The target is a PALP domain-containing protein from Bacteroidota, of the tryptophan synthase beta chain-like family; the sequence used here may be a single domain of it.

Target sequence: MSSLNSKSLKKGIICSSASNHAQGVAYACNKLNVKGIIYMPITTPLQKIDQVNYFGKKSIEIILTGNTYDGAQQAAMAHSIESNIEFINPFDDLKVIEGPATVGM

The site is a largely hydrophobic surface of helices and neighboring loops, and the binder is a helical miniprotein of 91 residues.

Starting design: DSSSAKAMALAFMEKVKERLEKLMESGNPEDLMAFLDEMMQSPEFQKFMDYYEKNEEEFEELMAKNDDYEMIHALIIAGIFLRRLEARLAQ

The predicted pose of the binder on its target:
């Protein structure tokens, strides 16, 4: 088996997510036992944070930063680069936010 | 006559949305989690996600126009993200 991919996900993943998307990200991280660091804007409602924690269980960590999605995304990307942790978003082929080696579509 | 695939996808989406609405009315998170697990293993949902990804822009506009689709949108995102993580783990 390729140990390179296992190694790249061994530190987990970093994601920035709008509040209505974060539950899906949390669910997936939990089901696949992948550590997920989910950046969301500081304006995220507590009820939404509780839902994300429920789906993610022990597999996720939520970091609240930025006044907007763009601010949270910038922080997530910086963290990914500085720590060499893979930045993966479920979505947003239109915005292309899969990290520094993105190839469009 | 053109897009029976589109009609099937929209019908499937409405069916799932109705089931999600009933689950949300019950308020039982364990039932919601079980439904998510069932859908992620469903060949019908996988086929729907294939169609969704090929027509993402159109579907994202539909989701933006209709607040009723918030929960099924989250379900679709979970499916897409699962696929991405599974692909990375398999490589």
């Amino acid at each position: 088996m390729s140990s390179l991919n296992s190694k790249s996900l061994k530190k987990g993943i970093i994601c920035s997510s709008a509040s209505n998307h974060a539950q899906g990200v949390a669910y997936a991280c939990n089901k696949l036992n992948v550590k997920g660091i989910i950046y969301m804007p500081i304006t995220t409602p507590l009820q939404k944070i509780d839902q994300v924690n429920y789906f993610g269980k022990k597999s996720i960590e939520i970091i609240l930063t930025g006044n907007t999605y763009d601010g949270a995304q910038q922080a997530a990307m910086a963290h990914s680069i500085e720590s060499n942790i893979e930045f993966i978003n479920p979505f947003d082929d239109l915005k292309v936010i899969e990290g520094p080696a993105t190839v469009g579509m | 006559d053109s897009s029976s695939a589109k009609a099937m996808a929209l019908a499937f989406m409405e069916k799932v949305k109705e089931r999600l609405e009933k689950l949300m009315e019950s308020g039982n998170p364990e039932d919601l989690m079980a439904f998510l697990d069932e859908m992620m293993q469903s060949p019908e949902f996988q086929k729907f996600m294939d169609y969704y990804e090929k027509n993402e822009e159109e579907f994202e506009e539909l989701m933006a126009k209709n607040d009723d689709y918030e929960m099924i949108h989250a379900l679709i995102i979970a499916g897409i993200f699962l696929r991405r993580l599974e692909a990375r783990l398999a490589q």

At the outset, binder helix 2 rests against target Tyr27, Lys31, Tyr54 and Phe55. Binder helix 5 runs along the target helix spanning Asn20 to Leu32 and ends near target Asn5 and Leu9. All structures and binding effects described here are predicted by computation rather than measured in a laboratory.

## Variant 1: positions 36 and 89

Problem: What happens when two binder leucines become charged, Leu36 to Asp in helix 2 and Leu89 to Lys in helix 5?

Solution: Predicted binding is far weaker, and the starting design remains the current lead. Leu36 originally contacts target Tyr27 and Phe55, and Leu89 contacts target Leu9 and Leu32. The variant cannot be placed reliably on the target. Burying charge in these hydrophobic patches is probably costly, though the two effects cannot be separated.

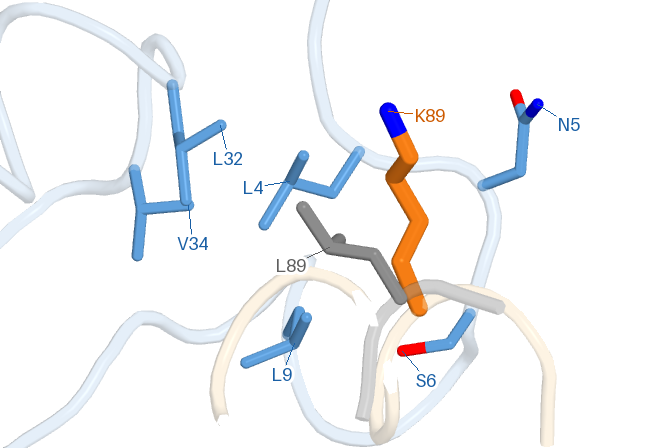
Binder Leu89 to Lys near target Leu9, Leu32 and Val34, with the old side chain gray, the new one orange and target residues blue. Here and below, any dashes link polar atoms that lie close in one sampled model; only those that persist from model to model count as bonds in the text.

## Variant 2: positions 82 and 85

Problem: How does binder helix 5 respond to two aromatic rings, Leu82 to Phe and Leu85 to Tyr?

Solution: Predicted affinity is lower, so both leucines stay. Each lies against target Ala28 and Leu32, with Leu82 also reaching target Tyr27. Phe82 keeps only target Leu32, Tyr85 moves to target Leu9, and binder Arg84 loses its hydrogen bond to the backbone of target Asn89. One or both rings may be too bulky here.

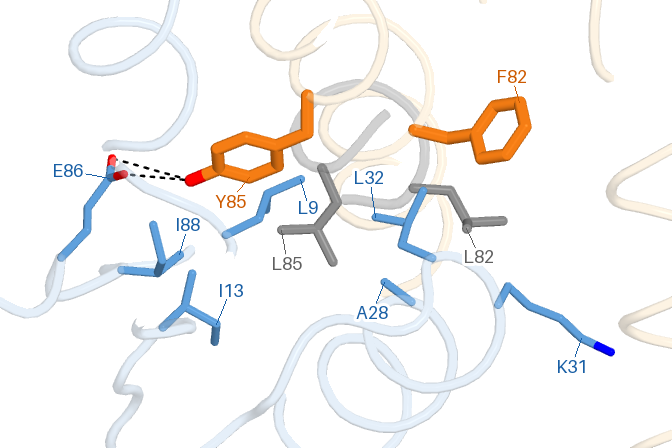
Binder Leu82 to Phe and Leu85 to Tyr, with target Leu9, Ala28 and Leu32.

## Variant 3: positions 30 and 90

Problem: What do Glu30 to Tyr in binder helix 2 and Ala90 to Tyr in helix 5 do together?

Solution: Predicted binding is about the same, and neither is kept. Tyr30 grazes target Tyr54, where glutamate has no steady contact. Tyr90 brushes target Met1 and Ser3 as well as Asn5, which alanine already skims. New contacts elsewhere, including a hydrogen bond from binder Glu60 to target His21, bring no evident benefit.

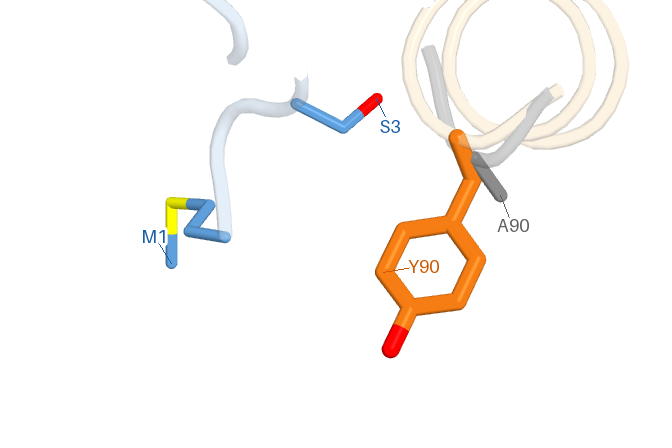
Binder Ala90 to Tyr beside target Met1 and Ser3.

## Variant 4: position 88

Problem: Near the end of binder helix 5, what follows from Arg88 to Ala?

Solution: Predicted affinity is higher, making this the current lead. Arginine forms a salt bridge with target Glu86, touches target Leu9 and has a backbone hydrogen bond to target Asn5. Alanine gives up the salt bridge but nestles against target Leu4, Asn5 and Leu9, with a backbone-to-backbone hydrogen bond to target Ser6. The small side chain probably allows a closer approach.

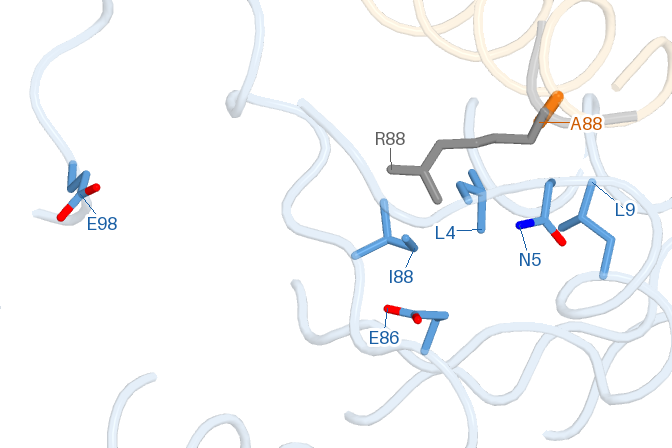
Binder Arg88 to Ala among target Leu4, Asn5, Leu9 and Glu86.

## Variant 5: positions 33 and 89

Problem: How do larger hydrophobic residues fare, with Met33 to Trp in binder helix 2 and Leu89 to Phe in helix 5?

Solution: The pair gives much weaker predicted binding and is dropped. Compared with methionine, Trp33 keeps target Tyr27 and Phe55 but trades Tyr54 for Asn30 and Lys57. Phe89 retains leucine's partners, target Leu9, Leu32 and Val34. These contacts do not explain so large a loss.

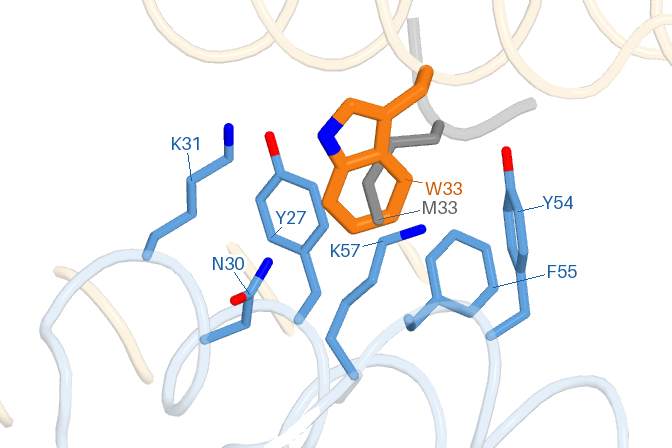
Binder Met33 to Trp with target Tyr27, Asn30, Tyr54, Phe55 and Lys57.

## Variant 6: position 89

Problem: What does binder Leu89 to Asp do alone?

Solution: Predicted affinity is far lower, so leucine stays. Aspartate leaves the cluster of target Leu9, Leu32 and Val34 and only grazes Ser6. The binder shifts, separating its Phe81 from target Val25 and its Leu85 from target Ala28. A short, charged side chain apparently cannot anchor the helix on this nonpolar patch.

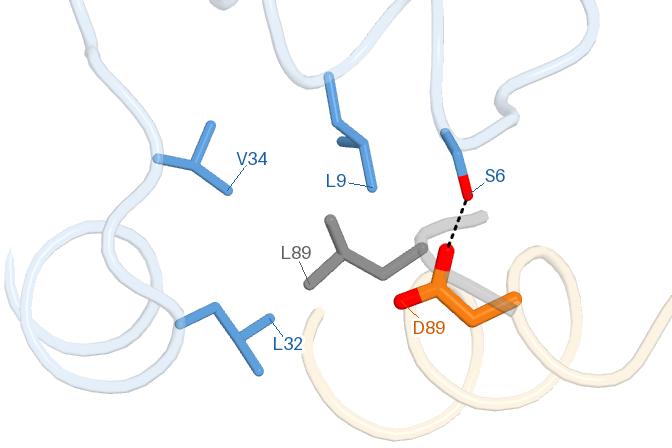
Binder Leu89 to Asp near target Ser6, Leu9, Leu32 and Val34.

## Variant 7: position 30

Problem: Does shortening an acid in binder helix 2, Glu30 to Asp, matter?

Solution: Predicted affinity is essentially unchanged, and the current lead stands. Glutamate only brushes target Tyr54, whereas aspartate hydrogen-bonds to it. At the interface edge, that bond may merely replace one with water.

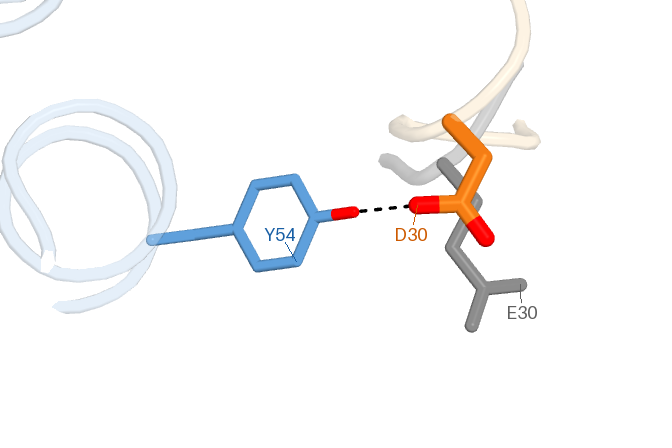
Binder Glu30 to Asp beside target Tyr54.

## Variant 8: position 73

Problem: What comes of removing a side chain from binder helix 5, with His73 to Gly?

Solution: Predicted binding holds level, and glycine is not adopted. Both residues make only glancing contact with target His21, suggesting that the binder's histidine ring contributes little.

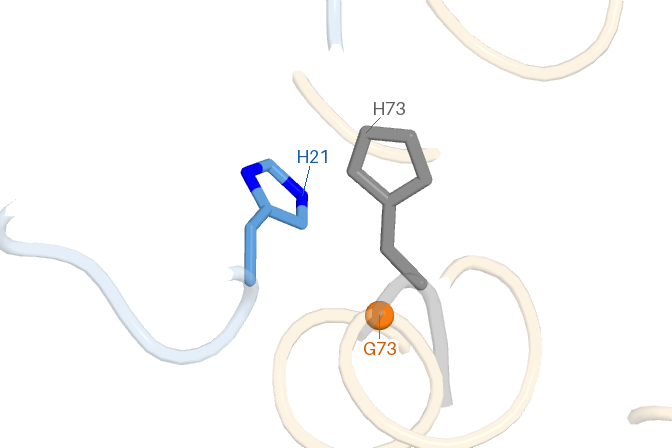
Binder His73 to Gly beside target His21.

## Variant 9: positions 85 and 91

Problem: What is the effect of Leu85 to Val in helix 5, paired with Gln91 to Thr at the binder's tip?

Solution: Binding is predicted to be far weaker, and both are discarded. Valine keeps target Leu32 but exchanges Ala28 for Leu9, while threonine loses glutamine's contact with target Asn5. The backbone hydrogen bond between binder Ala88 and target Ser6 also disappears. Valine's shorter reach and lower helix propensity may unsettle this end, but either substitution could be responsible.

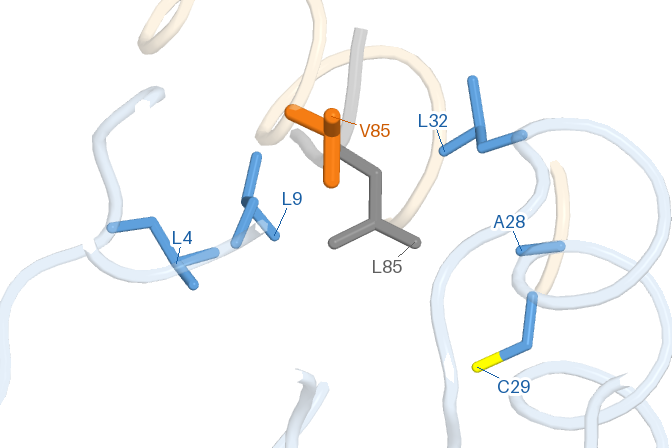
Binder Leu85 to Val with target Leu9, Ala28 and Leu32.

## Variant 10: positions 52 and 73

Problem: How does the binder take Tyr52 to Trp in helix 3 with His73 to Thr in helix 5?

Solution: Predicted affinity is much lower, leaving the current lead in place. No dependable bound arrangement emerges. Beforehand, Tyr52 has no steady target contact and His73 only skims target His21, so contacts offer no explanation. Since glycine is tolerated at 73, a disturbance of the binder's fold by either new residue seems likelier than a need for histidine.

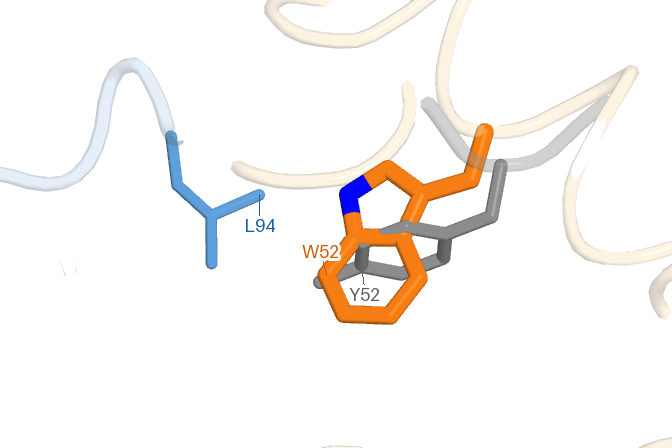
Binder Tyr52 to Trp near target Leu94, with the variant laid onto the earlier design's pose.

## Variant 11: position 78

Problem: In the middle of binder helix 5, what does Ala78 to Tyr do?

Solution: There is little change in predicted binding, and alanine is retained. Alanine sits against target Gly24; tyrosine also reaches target Gln23 and hydrogen-bonds to the backbone of target Asn20. Binder Ala74 loses its own contact with that asparagine, so gains and losses may cancel.

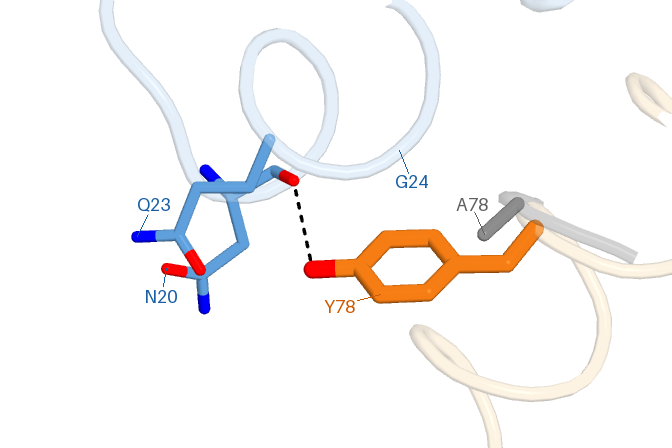
Binder Ala78 to Tyr with target Asn20, Gln23 and Gly24.

## Variant 12: position 89

Problem: What about a large aromatic residue near the end of binder helix 5, Leu89 to Trp?

Solution: Weaker predicted binding rules it out. Tryptophan keeps target Leu9 but leaves Leu32 and Val34 for Ser6 and Lys10. Hydrophobic character alone seems insufficient, and leucine's size and shape probably suit this cluster better.

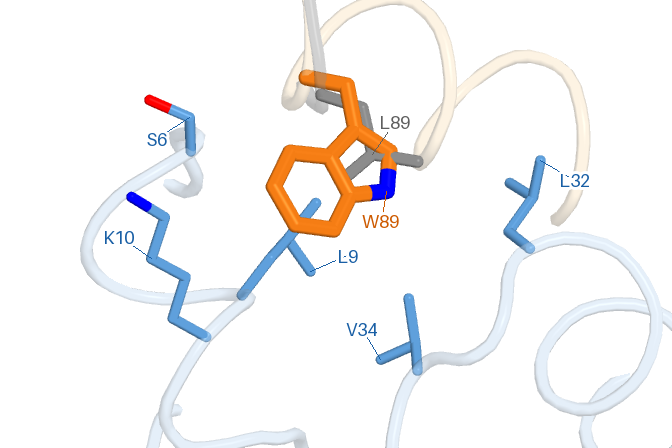
Binder Leu89 to Trp among target Ser6, Leu9, Lys10, Leu32 and Val34.

## Variant 13: positions 60 and 82

Problem: What results from Glu60 to Val in binder helix 4 and Leu82 to Met in helix 5?

Solution: Predicted binding is stronger, and both enter the current lead. Leu82 contacts target Ala28 and Leu32; methionine keeps these and adds target Tyr27 and Lys31. Position 60 exchanges contact with target Val96 for a light touch on Leu94. Elsewhere, binder His73 settles against target His21, while binder Phe81 leaves target Ala28. Methionine's flexible reach is a plausible cause of the gain, though it is not tested alone.

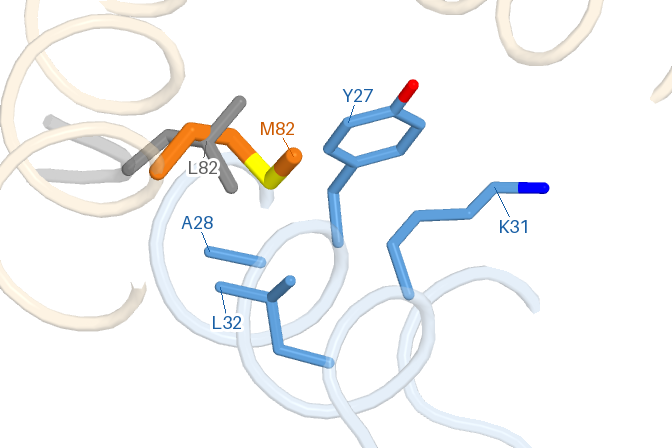
Binder Leu82 to Met with target Tyr27, Ala28, Lys31 and Leu32.

## Variant 14: position 29

Problem: Early in binder helix 2, what does Pro29 to Met change?

Solution: Predicted affinity is similar, so proline remains. Proline rests on target Tyr54, and methionine extends to Phe55 as well. A salt bridge also appears between binder Glu70 and target Lys48. Ordering a flexible side chain may offset the added contact.

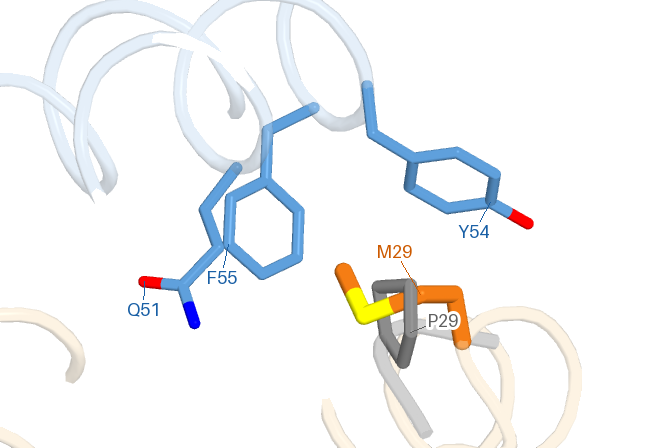
Binder Pro29 to Met near target Gln51, Tyr54 and Phe55.

## Variant 15: position 57

Problem: What happens when binder helix 4 loses a charge through Glu57 to Gln?

Solution: Predicted binding scarcely moves, and the substitution is set aside. Glutamate just reaches target Ile97, and glutamine has no lasting contact, consistent with a peripheral position.

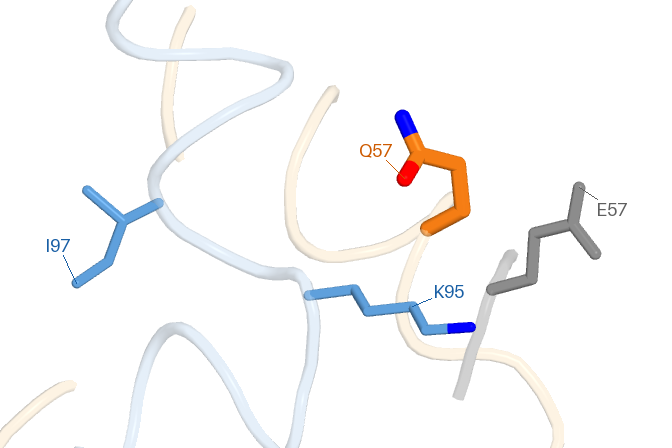
Binder Glu57 to Gln near target Lys95 and Ile97.

## Variant 16: positions 60 and 77

Problem: How do two polar replacements fare, Val60 to Gln in binder helix 4 and Ile77 to Thr in helix 5?

Solution: This variant has higher predicted affinity and becomes the current lead. Isoleucine lies against target His21 and Pro90; threonine contacts target His21 and Gly24 and hydrogen-bonds to the histidine. Position 60 stays marginal, brushing target Phe91 and Asp92 instead of Leu94. Giving the histidine a polar partner may explain the gain, although neither substitution is isolated.

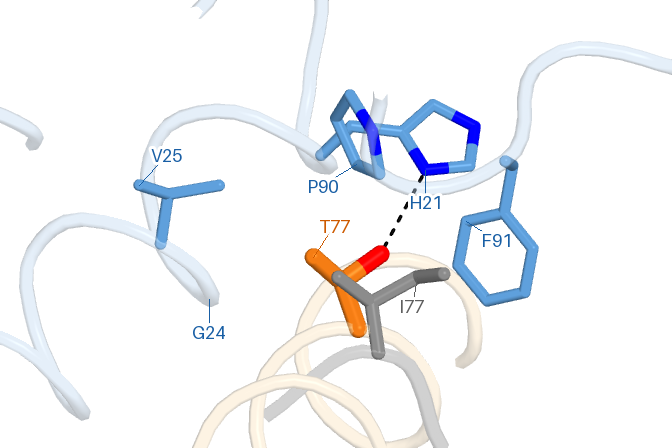
Binder Ile77 to Thr with target His21, Gly24 and Pro90.

## Variant 17: positions 29 and 54

Problem: What does binder Pro29 to Met do alongside a charge reversal in helix 3, Lys54 to Glu?

Solution: Predicted affinity stays about level, and neither is carried forward. Methionine adds target Gln51 and Phe55 to proline's contact with Tyr54. Binder position 54 has no steady target contact with either charge.

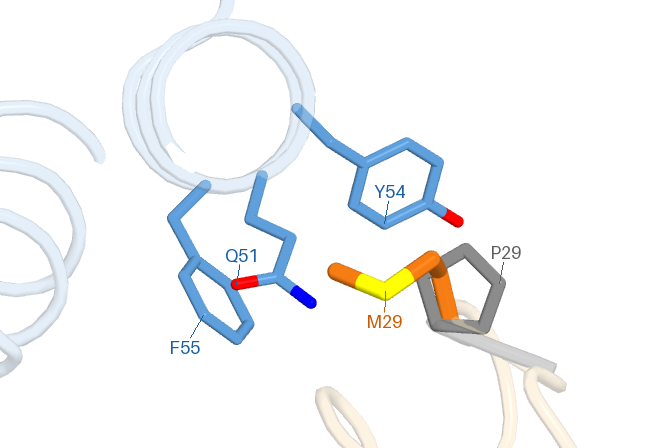
Binder Pro29 to Met beside target Gln51, Tyr54 and Phe55.

## Variant 18: position 29

Problem: How does binder Pro29 to Met behave alone in the current lead?

Solution: Predicted binding is comparable, so proline stays. Methionine again spreads from target Tyr54 to Gln51 and Phe55, and binder Leu89 gains contact with target Val34. A wider footprint need not raise predicted affinity.

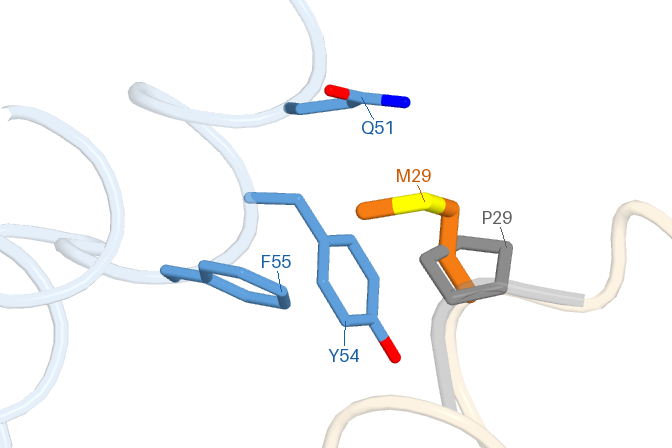
Binder Pro29 to Met with target Gln51, Tyr54 and Phe55.

## Variant 19: positions 29 and 56

Problem: What if binder Pro29 to Met is combined with Glu56 to Ala in a binder loop?

Solution: Predicted affinity is much the same, and the current lead is retained. Methionine makes the same wider contacts, while position 56 grazes target Lys95 instead of Leu94. Binder Asp37 gains a backbone hydrogen bond to target Tyr27 and binder Glu70 loses one to target Asn20, possibly an even trade.

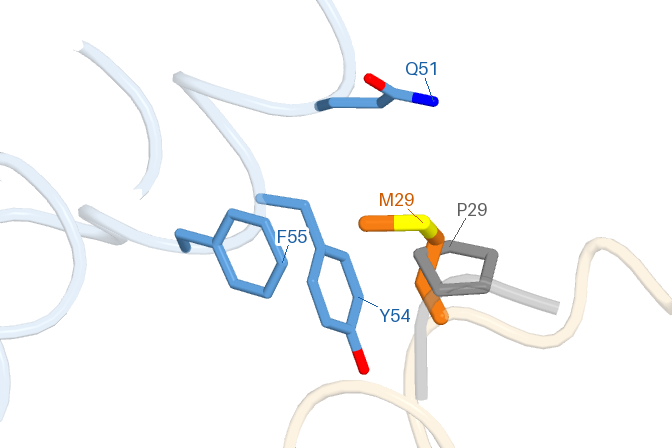
Binder Pro29 to Met alongside target Gln51, Tyr54 and Phe55.

## The final design

The best design overall is variant 16, with far stronger predicted binding than the start. It carries Arg88 to Ala, Leu82 to Met, Ile77 to Thr and, by way of valine, Glu60 to Gln.

Final sequence: DSSSAKAMALAFMEKVKERLEKLMESGNPEDLMAFLDEMMQSPEFQKFMDYYEKNEEEFQELMAKNDDYEMIHALITAGIFMRRLEAALAQ

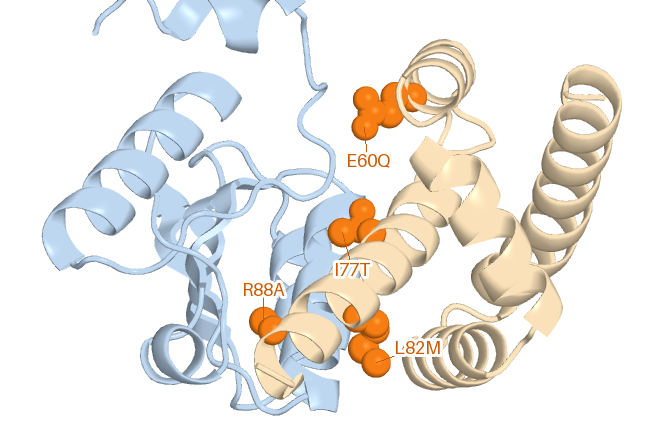
The whole final complex, with the target pale blue, the binder pale orange and side chains that differ from the start as orange spheres.

## What this target wants

The predictions favor a closely fitted, mostly hydrophobic face on two binder helices. On helix 2, Leu32, Met33, Leu36 and Met40 together cover target Tyr27, Tyr54 and Phe55, while binder Asp37 hydrogen-bonds to target Tyr27 and pairs with target Lys31. On helix 5, Phe81, which is never varied, sits among target Ile13, Val25, Ile88 and Pro90.

Along that helix, the clearest preferences are a small residue, alanine, at binder position 88 and leucine at 89. Paired substitutions also point toward leucine at 85, flexible methionine at 82 and a small hydrogen-bonding threonine at 77.

The predictions disfavor aspartate or tryptophan at binder position 89. With less certainty about the individual causes, they also disfavor charge at 36, lysine or phenylalanine at 89, aromatic rings at 33, 82 and 85, and the pairings of Val85 with Thr91 and Trp52 with Thr73. Extra contacts from binder positions 29, 30, 78 and 90 leave predicted affinity about where it is.